Interviewer: The target is the probable chemoreceptor glutamine deamidase CheD from Betaproteobacteria: MTVPPATLFPEDARSQPLTEVFLNPGEFHFGGGRTRIRTLLGSCVAISLWHPQRHIGGLCHYMLPSRSGKPVTPPDGRYADEALALFDAAIRRAGCRPEEFVAKVFGGGNMFPGREAKAGLEVGMRNIEQAEALLKARRIPILARHLGGDGHRKLVFDLWSGDAWLAFQEAPRDPTRTHL

The starting binder is a nanobody, numbered sequentially along its chain: EVQLVESGGGVVQPGGSLRLSCAASGFTSNSAIMYWYRQAAGIERELIAYIWSDGDANYVDSVKGRFTISRDNSENTMYLQMNSLRAEDTGLYYCAREAEITGSRYPLPRDEPHWGQGTLVTVSS

Folding the sequences together gives this model.
Amino acid sequence: MTVPPATLFPEDARSQPLTEVFLNPGEFHFGGGRTRIRTLLGSCVAISLWHPQRHIGGLCHYMLPSRSGKPVTPPDGRYADEALALFDAAIRRAGCRPEEFVAKVFGGGNMFPGREAKAGLEVGMRNIEQAEALLKARRIPILARHLGGDGHRKLVFDLWSGDAWLAFQEAPRDPTRTHL
Amino acid sequence: EVQLVESGGGVVQPGGSLRLSCAASGFTSNSAIMYWYRQAAGIERELIAYIWSDGDANYVDSVKGRFTISRDNSENTMYLQMNSLRAEDTGLYYCAREAEITGSRYPLPRDEPHWGQGTLVTVSS
Repeated sequence: MTVPPATLFPEDARSQPLTEVFLNPGEFHFGGGRTRIRTLLGSCVAISLWHPQRHIGGLCHYMLPSRSGKPVTPPDGRYADEALALFDAAIRRAGCRPEEFVAKVFGGGNMFPGREAKAGLEVGMRNIEQAEALLKARRIPILARHLGGDGHRKLVFDLWSGDAWLAFQEAPRDPTRTHL
Repeated sequence: EVQLVESGGGVVQPGGSLRLSCAASGFTSNSAIMYWYRQAAGIERELIAYIWSDGDANYVDSVKGRFTISRDNSENTMYLQMNSLRAEDTGLYYCAREAEITGSRYPLPRDEPHWGQGTLVTVSS
């Protein structure tokens, strides 16, 4: 005997065409609809923003906290502060305010613990700190985060629901444990 | 087991004060953002205030100047001091906390905050 509880995934969402986007480092996506965004994270950080009432939002994937010098036009999503400027522009065009969105933050891992761990830890840590600072300045609360550690992440973000899925794979220390 | 337990609700006259508490237990980190929501009858829960781990606080306009959120990280407790209460402040007040993600591989739970059970505040003459 089986009683199927149909509440985990609404039938409507599963029956509509799915748009898939793979987000490379430095890329940025903002919009709505039934869009699934995937990305891979080492020391890079992804920030998702999602509007709970309008069901719009996006994902960025930045590599470094900032660059020195004058502001550059157009903003370059490889830098955290400029990735957030891309969000600011998209949010304004949508007729929203930044504080109406909620955030999730993933990444900042150390892919190669050991010989270059200090340099990788410093970049990952700076990227993590910059995410919090930029979101705090915009009064955007963080609903969830999974940051740091020795390894990498696969992230899936479903734009229509604001839901995220994460697989964290620790960096191998034993050759017999190189897979997950 | 993770838990959030609100206390301090009650009945007060307009213009009165109440202090709500939220005790958190079972969490592995005290760096999370914590939230107060309220729900009036027939209305969806609304966020009214939240506080970063360093004490930086944010409020919606309807409570600014009247409510103060604070936290004591050593006791894993968050507070809401409510002054100059109005009839419109009547409702069920919920504590919430940023989700705590554990494990290395699975879908995130629907990324909802952890919720308390609520404490009732009634403002009436």

How does it sit?

Designer: Every structure and binding effect here is computed, not measured. The binder's Ile33, Tyr35, Tyr50 and Trp52 gather around the target's loop at Pro141 and Ile142. Its Asp54 and Asp56 form salt bridges with target Lys136, as its Glu98 does with target Arg145. CDR3 also pairs backbone to backbone with the target's Leu143, Ala164 and Phe168.

Interviewer: What does P107F do in the binder's CDR3?

Designer: Predicted affinity increases, and this becomes the working design. Proline only grazes target Trp165, whereas phenylalanine rests against both Trp165 and Asp163, probably covering that strand better. The backbones of binder Leu108 and Pro109 also gain hydrogen bonds to target Lys104, and binder Arg110 gains one to target His55.

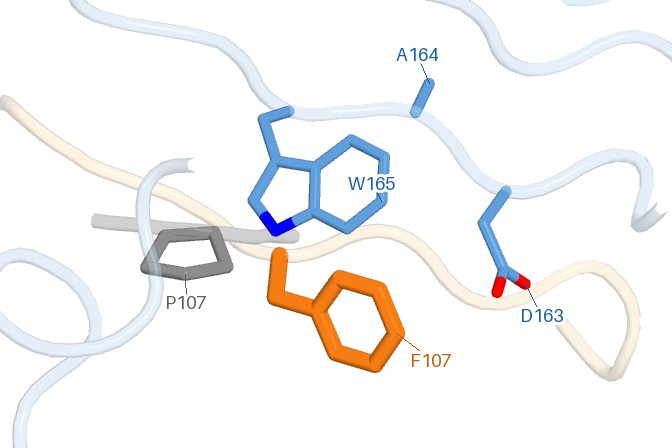
P107F beside target Asp163, Ala164 and Trp165, with the old side chain gray, the new one orange and target residues blue. Throughout, dashed lines are the polar contacts of just the one model drawn; some don't hold up in repeat predictions, and the text doesn't count them.

Interviewer: And I33R+E98M?

Designer: It ranks far worse, with no reliable pose. In the working design, Ile33 in CDR1 lies against target Pro141 and Ile142, and Glu98 in CDR3 pairs with target Arg145. Putting charge on a nonpolar patch could hurt, as could losing the salt bridge, but the variant doesn't separate them.

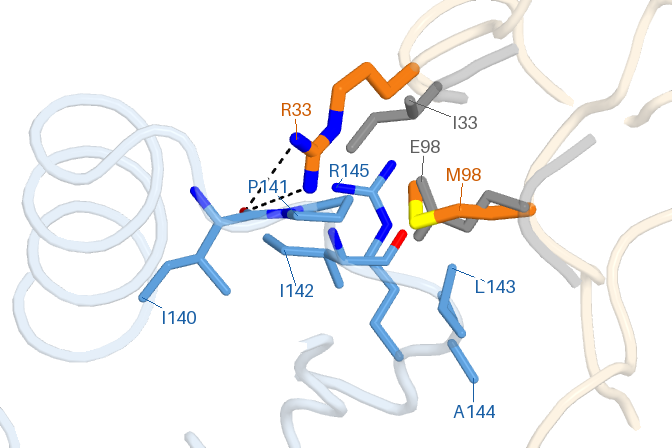
I33R+E98M with the target stretch from Ile140 to Arg145.

Interviewer: How about Y106V?

Designer: Predicted affinity is about the same, so tyrosine stays. Either residue at this CDR3 position makes a backbone hydrogen bond with target Leu166, which suggests that the main chain matters more here than the ring.

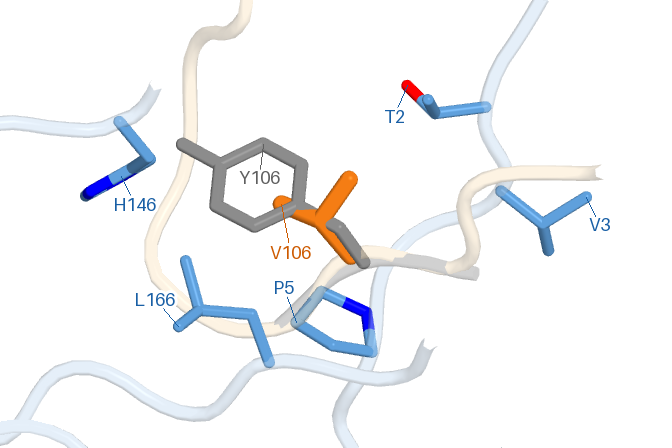
Y106V near target Val3, His146 and Leu166.

Interviewer: What happens with D54E+L108Y?

Designer: Predicted affinity decreases sharply, and the binder's placement becomes uncertain. Its Asp54 in CDR2 pairs with target Lys136, while its Leu108 in CDR3 fits against target Lys104, Phe106 and Ala164. Glutamate keeps the charge, so I suspect the larger, more polar tyrosine suits that site poorly, though either change could contribute.

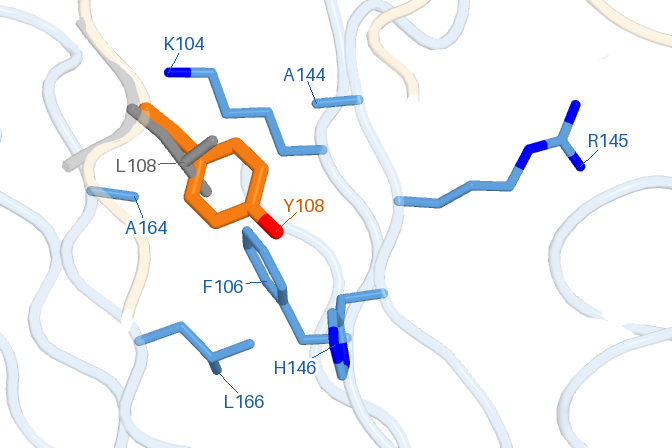
L108Y among target Lys104, Phe106, Ala144 and Ala164.

Interviewer: And Y35F+W52D?

Designer: That ranks far worse and yields no trustworthy pose. Binder Tyr35 in CDR1 hydrogen-bonds to the backbone of target Ile142, and phenylalanine lacks the hydroxyl for that. Binder Trp52 in CDR2 spans target Glu132, Lys136 and Ile142. Aspartate would give up that broad surface and bring negative charge near Glu132. Both are plausible causes.

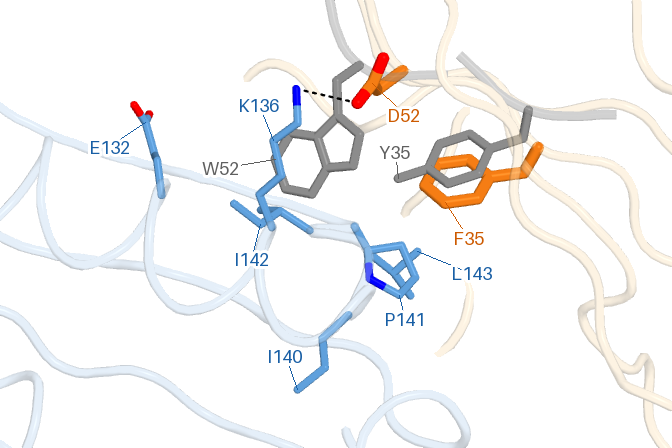
Y35F+W52D with target Glu132, Lys136, Pro141 and Ile142.

Interviewer: What about A57Q+P113L?

Designer: It ranks better, and both changes join the working design. Binder position 57 in CDR2 has no lasting target contact before or after. Pro113 in CDR3 has none either, but leucine there reaches target Leu143. That nonpolar contact may explain the gain, although it isn't isolated. Elsewhere, binder Gly103 gains a backbone hydrogen bond to target His146, and binder Arg110 loses its bond to target His55.

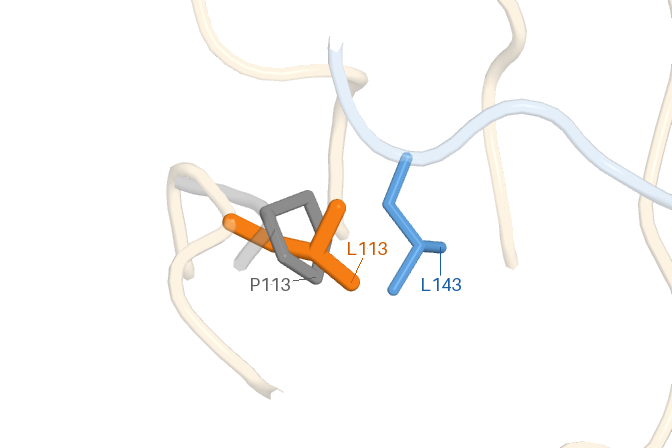
P113L beside target Leu143.

Interviewer: How does I33F+R105W fare?

Designer: Predicted affinity decreases greatly, leaving no dependable pose to inspect. In the working design, Ile33 meets target Pro141 and Ile142, and Arg105 in CDR3 touches target Ala6. A bulky ring might crowd either site, but I can't say which.

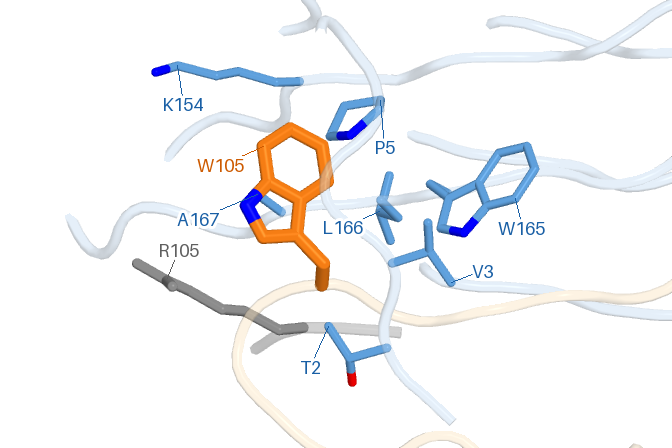
R105W near target Val3, Pro5, Trp165 and Ala167.

Interviewer: And A99P+Y106V?

Designer: This variant ranks far worse, and its pose is unresolved. Y106V alone makes little difference in the earlier variant, so suspicion falls on the proline. Binder Ala99 in CDR3 pairs its backbone with target Leu143. Proline has no amide hydrogen and restricts the chain's shape, and either property could disrupt that pairing.

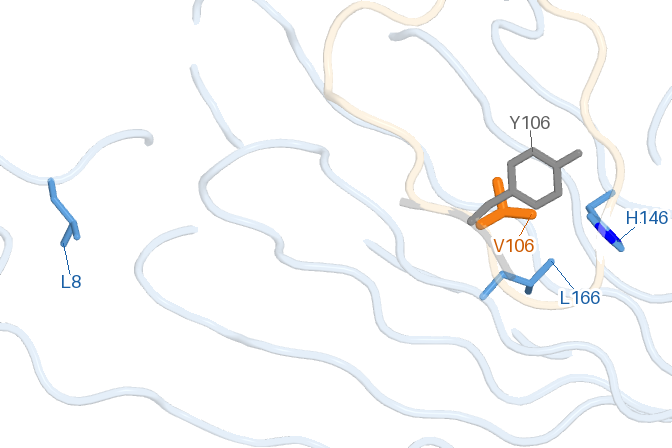
Y106V with target Leu8, His146 and Leu166.

Interviewer: What comes of F107Y+L113V?

Designer: It ranks about level, and neither change is kept. Binder Tyr107 retains the contacts with target Asp163 and Trp165, adds a hydrogen bond to Asp163 and touches target Val3. Binder Val113 still reaches target Leu143. Both positions seem to accept a similar side chain that preserves the packing.

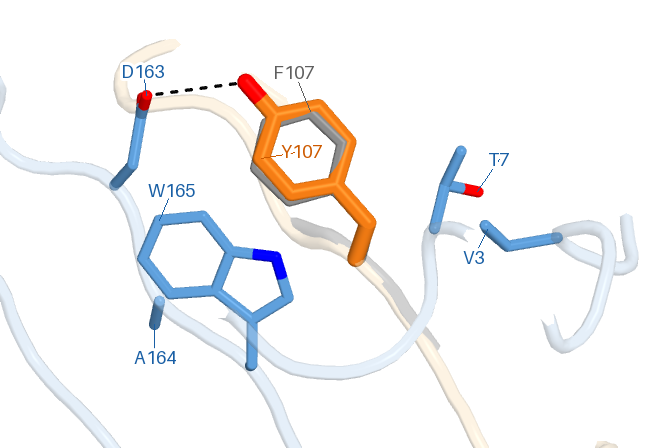
F107Y beside target Val3, Asp163 and Trp165.

Interviewer: And S104I+R110T?

Designer: Predicted affinity decreases, so the working design stands. Both changes are in CDR3, where Ile104 keeps the backbone pairing with target Phe168. Like the arginine, binder Thr110 touches target Trp50, but it trades packing against target Ser161 and Gly162 for hydrogen bonds to their backbones, and adds one to Asp163. Meanwhile, binder Tyr35, Gly103 and Leu108 lose contacts with target Leu143, His146 and Lys104, respectively. The new bonds may come at the cost of the wider fit.

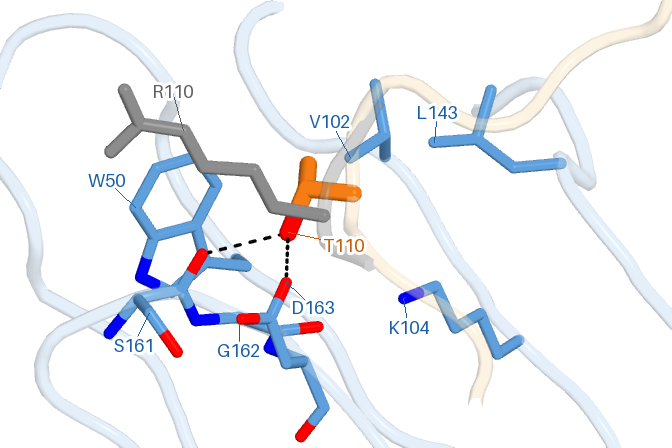
R110T among target Trp50, Ser161, Gly162 and Asp163.

Interviewer: What does Y50F do in CDR2?

Designer: Predicted affinity hardly moves, and tyrosine is retained. The ring still lies on target Pro141, but the hydrogen bond to the backbone of target Arg139 goes, as does binder Ile33's contact with Pro141. This hydroxyl appears dispensable.

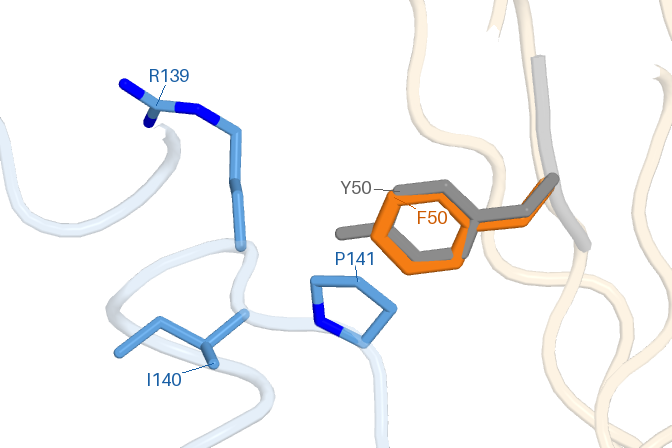
Y50F with target Arg139, Ile140 and Pro141.

Interviewer: And F107Y on its own?

Designer: It ranks about the same, so phenylalanine stays. Both rings sit against target Asp163 and Trp165, and tyrosine adds a hydrogen bond to Asp163. An exposed hydroxyl must give up water to make such a bond, which may cancel the benefit.

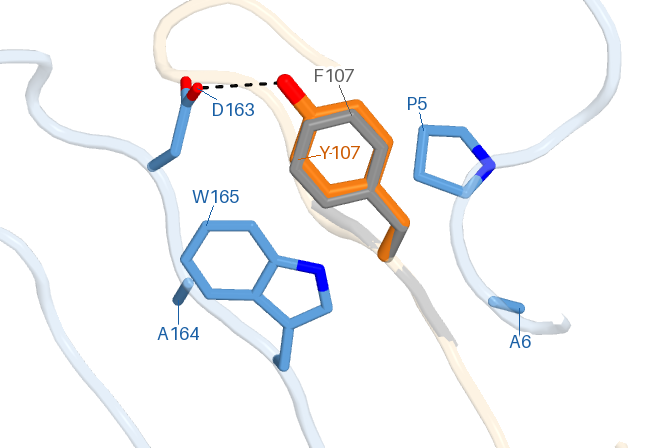
F107Y near target Asp163, Ala164 and Trp165.

Interviewer: How about R105E+E112A?

Designer: Predicted affinity increases, and both CDR3 changes are carried forward. Where binder Arg105 touches target Ala6, glutamate lies against target Met1, Leu8 and Ala167. Binder Glu112 only brushes target Leu143, and alanine is likewise in faint contact with Leu143, Lys104 and Ala144. Binder Leu108 also gains packing against target Ala144. This variant alone can't assign the credit.

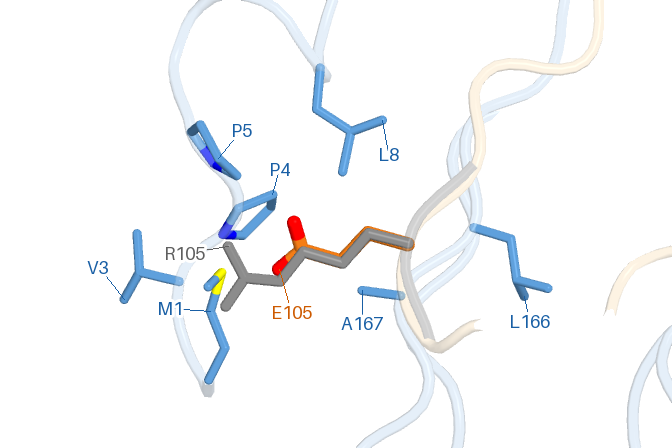
R105E among target Met1, Leu8 and Ala167.

Interviewer: What happens with E105R?

Designer: The ranking is essentially unchanged, and the working design keeps glutamate. Arginine holds on to target Ala167 but not Met1 or Leu8, while binder Asn58 and Arg110 gain hydrogen bonds to target Arg139 and Ser161, respectively. Since either charge serves at binder position 105, E112A probably accounts for the preceding gain. Its own faint contacts don't explain why.

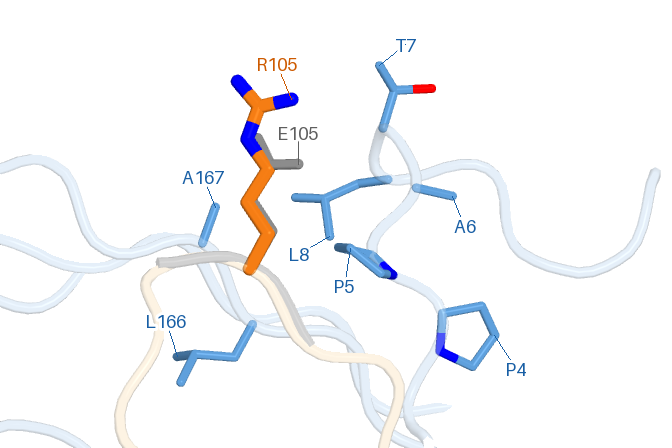
E105R beside target Ala6, Leu8 and Ala167.

Interviewer: And E98S+S104Y?

Designer: It ranks far worse. Binder Ser98 hydrogen-bonds to the backbone of target Ile142, but gives up glutamate's packing and its salt bridge with target Arg145. Binder Tyr104 keeps the contacts with target Phe168 and adds a hydrogen bond to target Glu170. Other contacts shift both ways, including binder Trp52 leaving target Glu132. The lost salt bridge is my main suspect, since the E98M variant also fares badly. Still, both variants that enlarge binder Ser104 rank worse too.

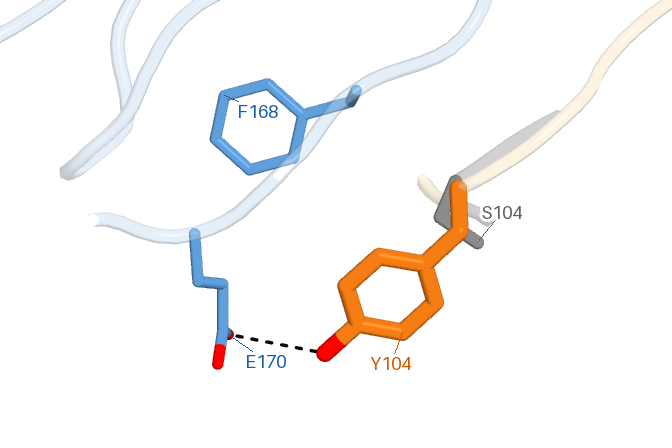
S104Y with target Phe168 and Glu170.

Interviewer: Which design ranks best overall?

Designer: The one carrying A57Q+R105E+P107F+E112A+P113L. It ranks far better than the start, and its interface is predicted with confidence.

Its sequence is: EVQLVESGGGVVQPGGSLRLSCAASGFTSNSAIMYWYRQAAGIERELIAYIWSDGDQNYVDSVKGRFTISRDNSENTMYLQMNSLRAEDTGLYYCAREAEITGSEYFLPRDALHWGQGTLVTVSS

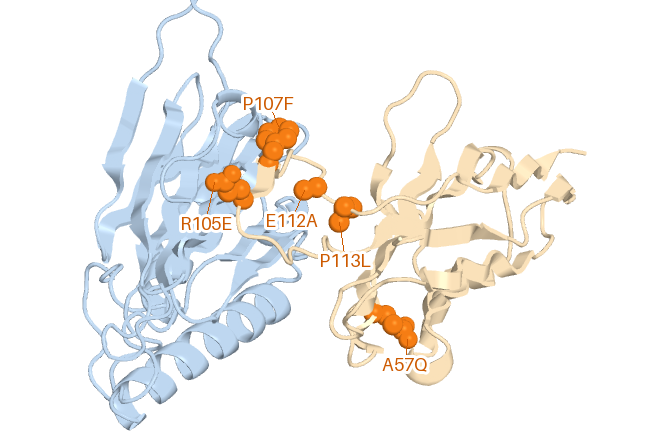
The whole final complex, with the target pale blue, the binder pale orange and side chains that differ from the start as orange spheres.

Interviewer: So what does this target want from a binder?

Designer: The predictions favor nonpolar and aromatic cover for the target loop from Pro141 to Leu143. The binder supplies that through Ile33, Tyr35, Trp52, tyrosine or phenylalanine at 50, and leucine or valine at 113. Acidic side chains at binder positions 54, 56 and 98 complement target Lys136 and Arg145.

Along CDR3, the predictions favor backbone pairing at 99, 104, 106 and 108, with an aromatic ring at 107 against target Trp165. The best-ranked binder has small residues at 99, 104 and 112, leucine at 108 and arginine at 110, while 105 accepts either charge.

They argue against proline at binder position 99. More tentatively, because these changes come only in pairs, they argue against charge or bulk at 33, larger residues at 104 or 108, and removing the acid at 98, the hydroxyl at 35 or the ring at 52. An extra hydrogen bond is no guarantee of higher predicted affinity, so preserving the packing and backbone pairing comes first.